# Side-chain swaps in a nanobody modelled against a Caudoviricetes carrier domain-containing protein

The starting design was a nanobody (VHH) modelled against a largely helical site on a carrier domain-containing protein from Caudoviricetes. All structures were computed, and every statement about binding comes from a prediction rather than a measurement.

Target sequence: MLHINVVTSAVIQCLHALPTPRLNVNVAPFMAQPDTLVLDMGLDSLDWVEFAMALEDYEGIDCEVPDKLVSELVKQAEAQYLTVQQFCELLAARL

Starting nanobody: EVQLVESGGGLVQAGGSLRLSCAASGFTVSRYVNYWYRQAPGKEREWVAAISTRGSTYYADSVKGRFTISRDNSKNTVYLQMNSLKPEDTAVYYCNVRNLRPFEPSEDYWGQGTQVTVSS

The two are predicted to dock like this:
């Protein structure tokens, strides 16, 4: 199990770095913060695929991050109105 | 100089198959995430498939089960095998590479595109 501080930093940096325009908006409000609801980021399936691939390449993540794990946790986070921080806690428990 | 060159497009009847190739020079494809996108006339460019640096593959719902992305590192080339083609697949297909790692320079390279036309 990876340290929560490592996972939280990796998640936030990978979310921040996504090269994603959505609709006609890609502004600073899309920057993830720990208290941001995962649902409110408005990320689509490609965004989450790119996030998973970025996380695999992130220095400090030294284990495999399967896309199915990320997609499952994202569905849970959206359904349960979880924050980015709570998403990181779920992810860290599984890595 | 970085270059991506798509090939393999053409005219095919519905139900048919094509294999697209994206030959890269100036960089190593396996160090980047590789994508296929397509754009039909009058529509926005849409994502089709991706292959990660580790070789994991991902697909848009509209092509799952019909299209397969692959990579041959010895040829520095990415492929898109398109089976069971439909007229709706008619588009210019583009290969694209990106560096998704935070704290590294942004790198986003596109090919010129290859036309795929699926007749009914």
């Amino acid at each position: 199990m990876l340290h929560i501080n490592v996972v939280t930093s990796a998640v936030i940096q990978c979310l921040h770095a996504l090269p994603t325009p959505r609709l006609n908006v890609n502004v600073a409000p899309f920057m993830a913060q720990p208290d941001t609801l995962v649902l409110d980021m408005g990320l689509d399936s490609l965004d989450w695929v790119e996030f998973a691939m970025a996380l695999e390449d992130y220095e400090g993540i030294d284990c495999e991050v399967p896309d199915k794990l990320v997609s499952e946790l994202v569905k849970q986070a959206e359904a349960q109105y979880l924050t980015v921080q709570q998403f990181c806690e779920l992810l860290a428990a599984r890595l | 100089e970085v270059q991506l060159v798509e090939s393999g497009g053409g005219l095919v009847q519905a139900g048919g198959s094509l294999r697209l190739s994206c030959a890269a020079s100036g960089f190593t494809v396996s160090r980047y995430v590789n994508y296929w996108y397509r754009q039909a006339p009058g529509k926005e460019r849409e994502w089709v498939a991706a292959i990660s640096t580790r070789g994991s593959t991902y697909y848009a719902d509209s092509v799952k089960g019909r299209f397969t992305i692959s990579r041959d590192n010895s040829k520095n080339t990415v492929y898109l095998q398109m089976n069971s083609l439909k007229p709706e697949d008619t588009a210019v297909y583009y290969c694209n590479v990106r560096n998704l790692r935070p704290f590294e320079p942004s790198e986003d390279y596109w090919g010129q595109g290859t036309q795929v036309t699926v007749s009914s």

Numbering runs sequentially along each chain, without an antibody scheme, and all swaps were in the binder. Binder Val33, Ser52, Tyr58 and Leu100 gathered around target Met53, while framework Trp47 rested on target Leu46. Binder Tyr35 and Arg98 made polar contacts with target Glu50, and binder Thr53 hydrogen-bonded to target Asp57. In CDR3, Pro102 and Phe103 lay against target Gln13 and Tyr58.

1. Evaluating Thr53Phe, Ser56Asn and Phe103Trp together suggested essentially unchanged binding. In CDR2, Phe53 traded a hydrogen bond to target Asp57 for contact with target Met53 and Asp57, while Asn56 gained a hydrogen bond to target Glu56. Trp103 kept target Tyr58 but lost Gln13. Gains and losses may have cancelled, and the starting design was retained.

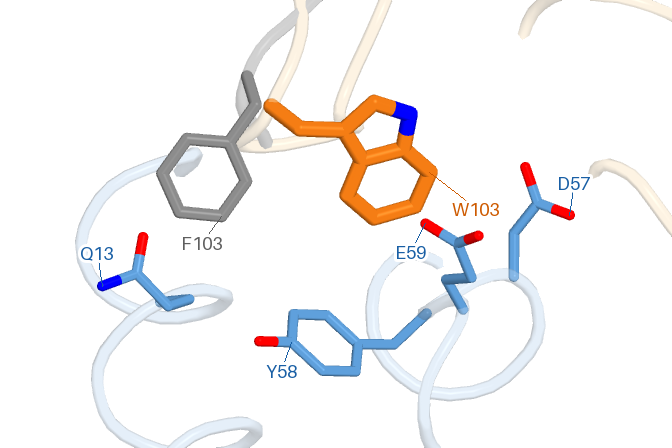
Phe103Trp near target Gln13 and Tyr58, with the old side chain gray, the new one orange and target residues blue. These views use one predicted model apiece and draw its polar contacts as dashes; the text counts only contacts that most of the models share.

2. After Ser52Phe, predicted binding deteriorated sharply. The small CDR2 serine had sat against target Met53, and with phenylalanine no reliable complex could be modelled. There was probably too little room for a ring.

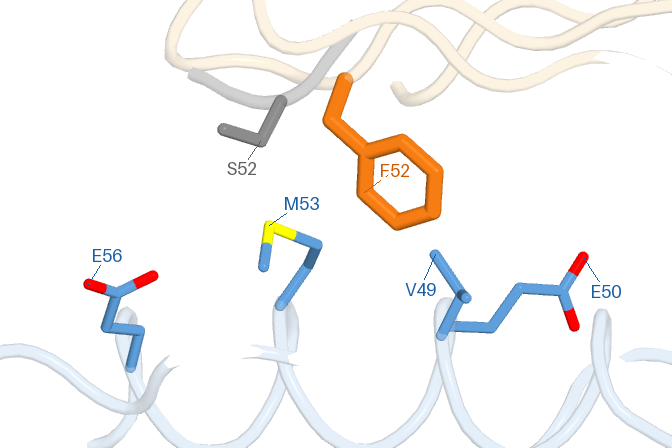
Ser52Phe with target Val49, Glu50, Met53 and Glu56.

3. With Tyr35Trp, Ser52His and Phe103Met applied, binding was expected to be greatly reduced. The placement of the nanobody became uncertain, leaving no contacts to compare. Crowding at position 52 would fit design 2, but a bulkier CDR1 residue beside target Glu50, or the CDR3 swap, could also have contributed.

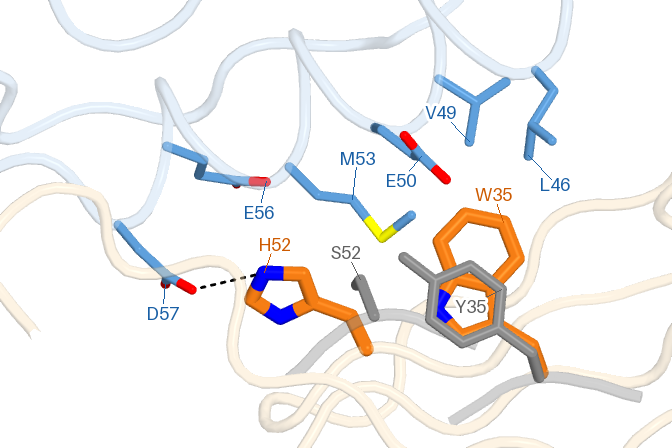
Tyr35Trp and Ser52His with target Leu46, Glu50, Met53 and Glu56.

4. The Pro102Val variant was predicted to bind better and became the best design so far. Valine touched the same target residues as proline: Gln13, Cys14, Ala17 and Tyr58. The contacts therefore did not explain the gain, though a branched side chain or freer backbone may have fitted this partly nonpolar patch more closely.

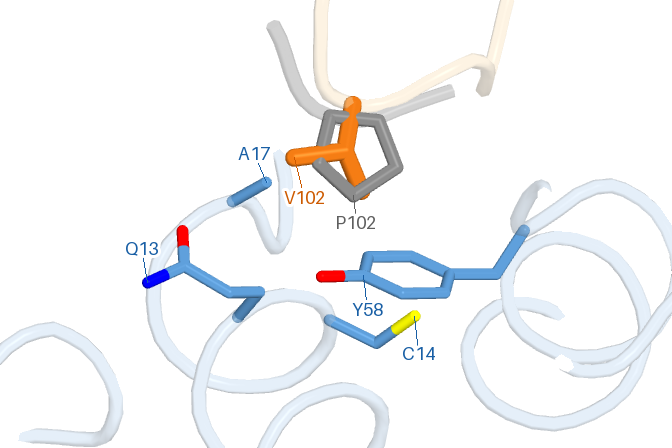
Pro102Val with target Gln13, Cys14, Ala17 and Tyr58.

5. With Ile51Leu, Ser56Tyr and Phe103Ile, computed binding went down steeply, and no dependable arrangement emerged. In the best design so far, Ile51 only grazed target Met53, Ser56 hydrogen-bonded to target Glu56, and Phe103 leaned on target Tyr58. The loss could not be assigned to any one swap.

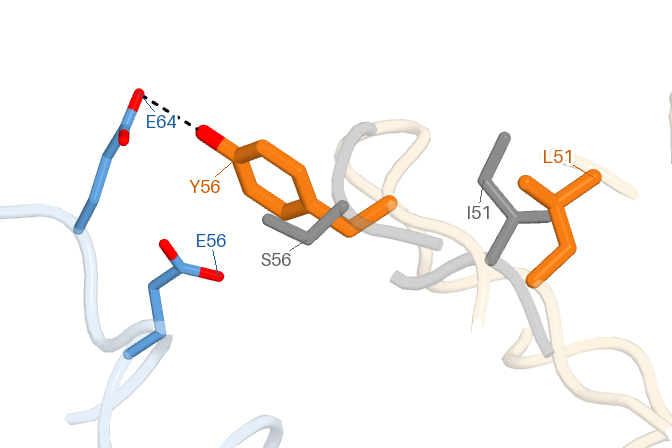
Ser56Tyr and Ile51Leu with target Glu56 and Glu64.

6. Modelling Ser56Leu alone suggested poorer binding. Leucine has no hydroxyl to offer target Glu56 and merely brushed it. Despite new contacts elsewhere, binder Ala50 lost its contact with target Met53, and binder Thr53 rested less against target Asp57, suggesting that CDR2 had shifted.

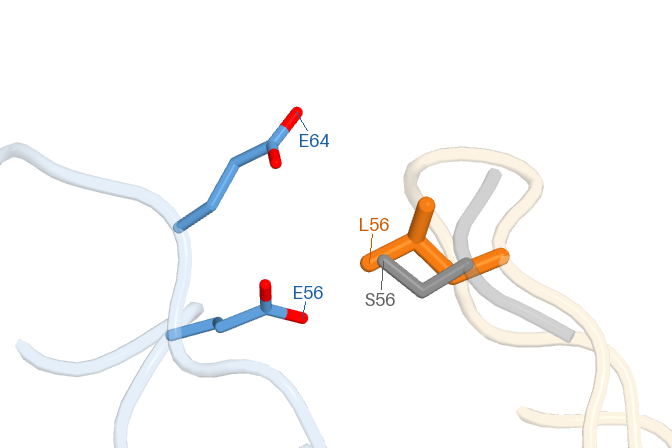
Ser56Leu with target Glu56 and Glu64.

7. Predicted binding after Ile51Met, Arg54Trp and Leu100Glu deteriorated. Met51 remained marginal, and Trp54 spread over the target's acidic loop but gave up the salt bridge to Asp62. Glu100 replaced a nonpolar contact with target Glu50, Met53 and Ala54 by a negative charge near Glu50, which binder Tyr35 no longer reached. Charge repulsion was a plausible contributor.

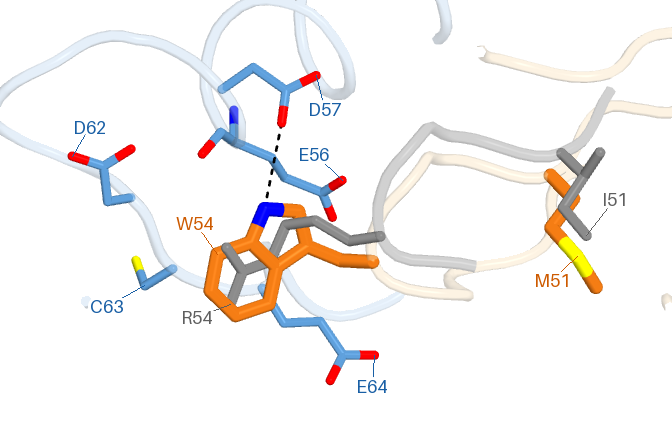
Arg54Trp and Ile51Met with target Glu56, Asp57, Asp62 and Glu64.

8. With Arg54Lys and Leu100Val applied, predicted binding was enhanced, and both were carried forward. Lysine preserved the salt bridge to target Asp62, while the shorter valine kept target Met53 and Ala54 and withdrew from charged Glu50. Binder Tyr58 also gained contact with target Ala52 and hydrogen bonds to target Glu56 and the Val65 backbone. Neither swap was tested alone.

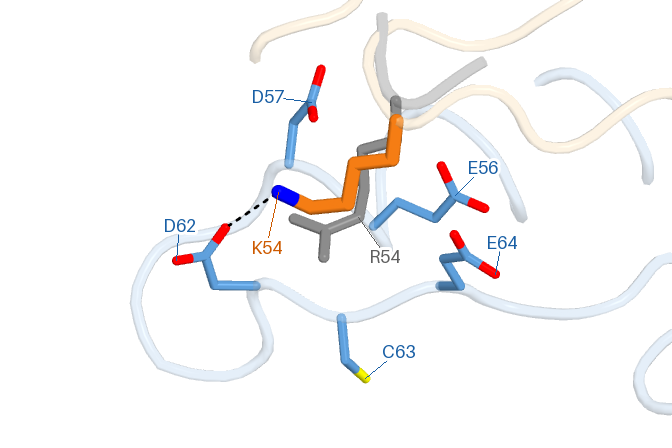
Arg54Lys with target Glu56, Asp62, Cys63 and Glu64.

9. The variant with Ile51Val, Lys54Tyr and Ser56Arg was modelled as binding far worse. Arg56 formed salt bridges with target Glu56 and Glu64, but Tyr54 lost the one to target Asp62, and Val51 made no lasting contact. Binder Trp47, Ala50 and Tyr58 lost contacts with target Val49, Met53 and Ala52, respectively. The new charge pairs apparently could not offset these losses.

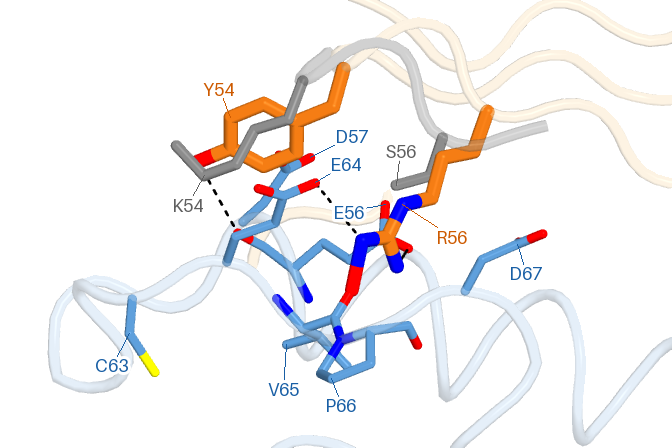
Lys54Tyr and Ser56Arg with target Glu56, Asp57, Glu64 and Asp67.

10. With Tyr35Phe, Tyr58Phe and Phe103Gly, computed binding went up, making this the best design so far. Both phenylalanines gave up hydrogen bonds but covered nonpolar surface: Phe35 met target Leu46 and Met53, and Phe58 stayed on target Val49, Ala52 and Met53. Gly103 lost contact with the target, while binder Lys54 gained a salt bridge to target Asp57. The hydroxyls and the CDR3 ring thus seemed dispensable, although their individual effects were unresolved.

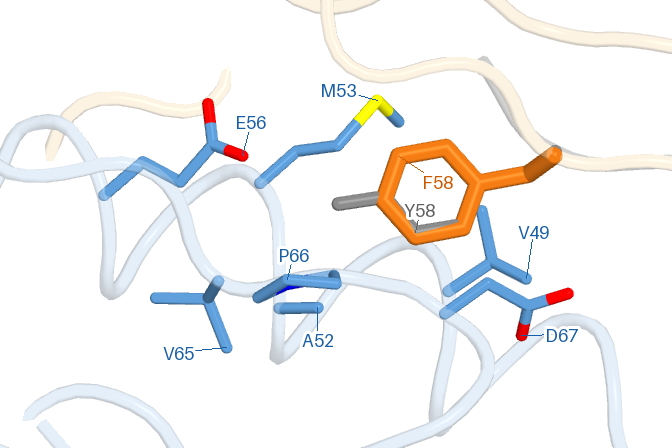
Tyr58Phe with target Val49, Ala52, Met53 and Glu56.

11. Evaluating Phe35Tyr, Ser56Arg and Phe58Tyr suggested much poorer binding. The restored tyrosines hydrogen-bonded to target Glu50 and Glu56, respectively, and Arg56 again paired with target Glu56 and Glu64. Binder Lys54, however, lost its salt bridges to target Asp57 and Asp62. Arginine may have engaged the acidic patch at the lysine's expense.

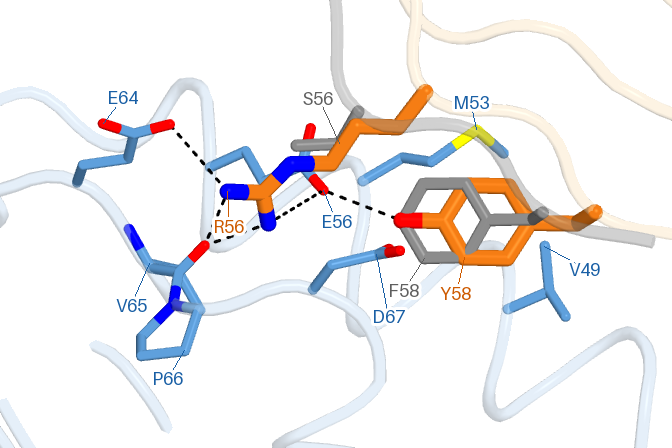
Phe58Tyr and Ser56Arg with target Met53, Glu56, Glu64 and Asp67.

12. After Ser56Ile, predicted binding deteriorated markedly. Isoleucine touched target Asp67 in place of hydrogen-bonding to target Glu56, and binder Lys54 parted from target Asp62 and Cys63. A branched hydrocarbon seemed poorly suited to these acidic surroundings.

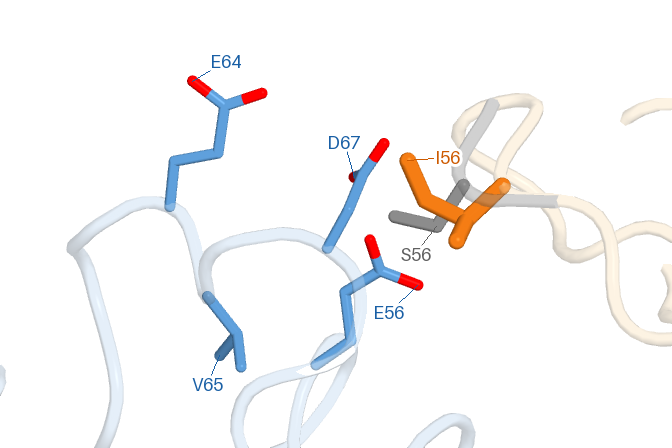
Ser56Ile with target Glu56, Glu64 and Asp67.

13. With Ser56Phe applied, binding was expected to be greatly reduced. The swap removed the hydroxyl that bonded to target Glu56, and the complex could no longer be modelled with confidence. As with leucine and isoleucine, added bulk and lost polarity were likely causes.

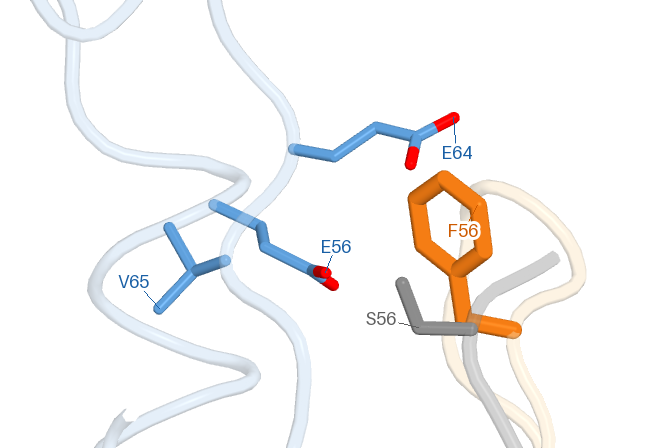
Ser56Phe with target Glu56, Glu64 and Val65.

14. The variant with Phe35Leu, Ser56Ile and Arg101Gln was predicted to bind far worse and had no trustworthy binding position. It removed the ring against target Leu46 and Met53, the hydroxyl at target Glu56 and a CDR3 charge paired with target Asp57. Ser56Ile had been very costly alone, so little could be inferred about the other swaps.

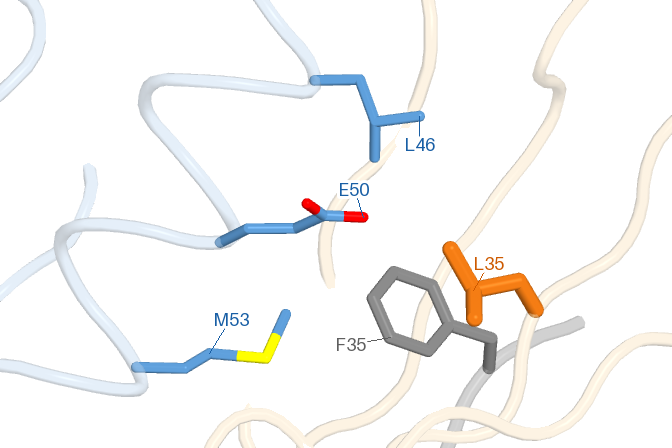
Phe35Leu with target Leu46, Glu50 and Met53.

15. With Thr53Ala and Ser56Leu, computed binding fell steeply, and the model settled on no reliable interface. These swaps stripped CDR2 of the hydroxyls that bonded to target Asp57 and Glu56. The drop exceeded that for Ser56Leu alone, hinting at a role for Thr53, although the parent designs differed.

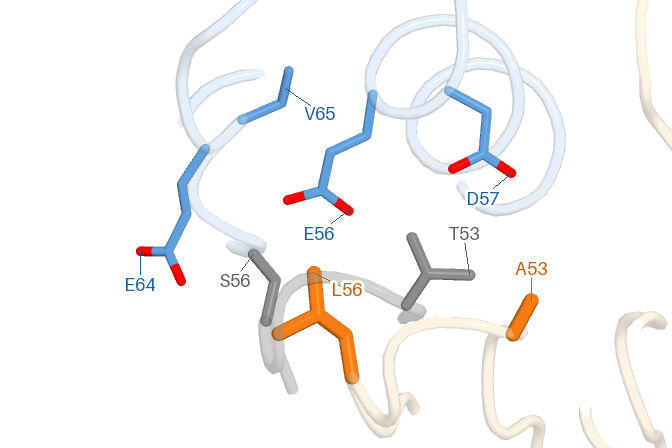
Ser56Leu and Thr53Ala with target Glu56, Asp57 and Glu64.

16. Modelling Phe35Tyr with Ser52Asn suggested much poorer binding, with no credible complex to inspect. Ser52 had touched target Met53 and hydrogen-bonded to target Glu56. Since tyrosine at position 35 had been accommodated in earlier designs, the larger residue at 52 was the likelier cause, though it was not isolated.

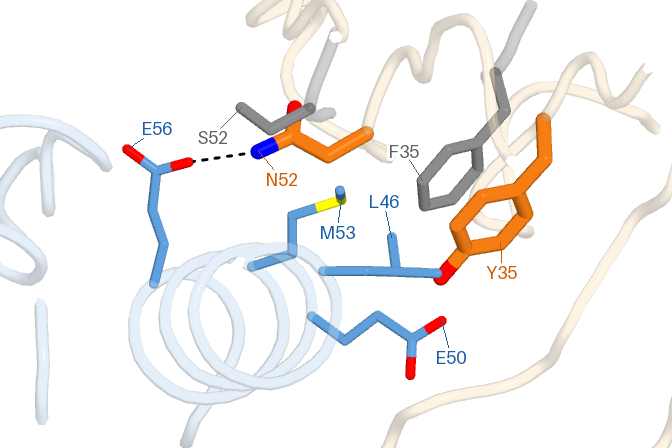
Phe35Tyr and Ser52Asn with target Leu46, Glu50, Met53 and Glu56.

17. After Val100Ile, predicted binding remained comparable. Isoleucine covered target Met53 and Ala54 as valine had, while binder Val102 lost contact with target Ala17. The extra carbon brought no evident benefit, and valine was kept.

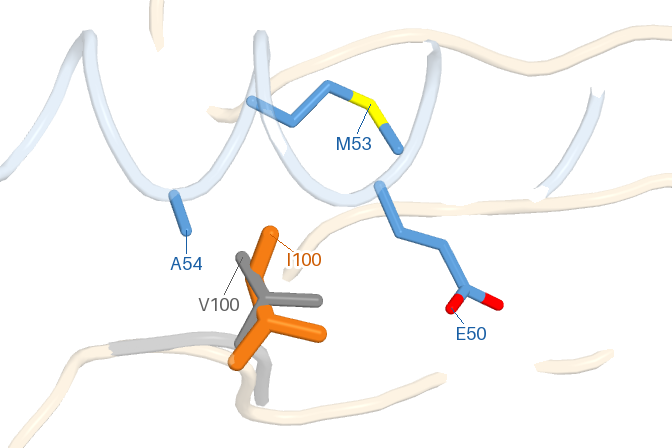
Val100Ile with target Glu50, Met53 and Ala54.

The best design overall was design 10, carrying Tyr35Phe, Arg54Lys, Tyr58Phe, Leu100Val, Pro102Val and Phe103Gly. Its interface was modelled with confidence, and it was predicted to bind far better than the starting design.

Final nanobody: EVQLVESGGGLVQAGGSLRLSCAASGFTVSRYVNFWYRQAPGKEREWVAAISTKGSTFYADSVKGRFTISRDNSKNTVYLQMNSLKPEDTAVYYCNVRNVRVGEPSEDYWGQGTQVTVSS

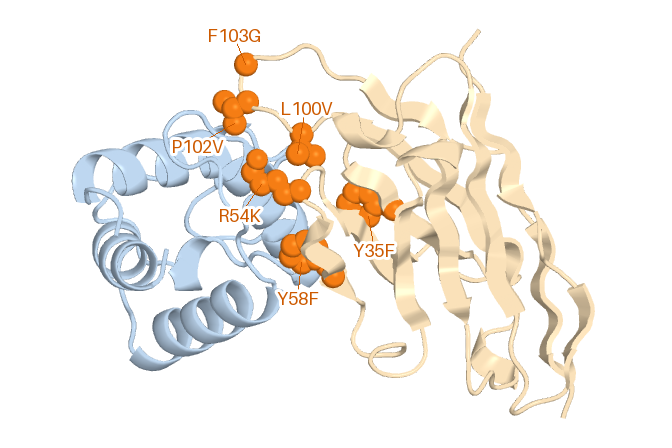
The final complex, with the target pale blue, the binder pale orange and side chains that differ from the start as orange spheres.

Taken together, the predictions favored a nonpolar centre with a polar, positively charged rim. Binder Val33, Phe35, Trp47, Ala50, Phe58 and Val100 covered the target's helical surface around Leu46, Val49 and Met53. Valine or isoleucine served at binder position 100, valine was preferred to proline at 102 against target Cys14, Ala17 and Tyr58, and 103 needed no large side chain.

At the rim, the favored design kept small hydroxyl residues in CDR2, with Ser52 and Ser56 bonding to target Glu56 and Thr53 to target Asp57. Its positive charges met the target's acids: Lys54 with Asp57 and Asp62, Lys64 with Asp67, Arg98 with Glu50, and Arg101 with Asp57.

The predictions argued against enlarging binder position 52 or placing bulky nonpolar residues at 56, where only asparagine appeared in a design that held level. On evidence from combined swaps alone, they also disfavored arginine at 56, an aromatic residue in place of the charge at 54, and an acid at 100 beside target Glu50.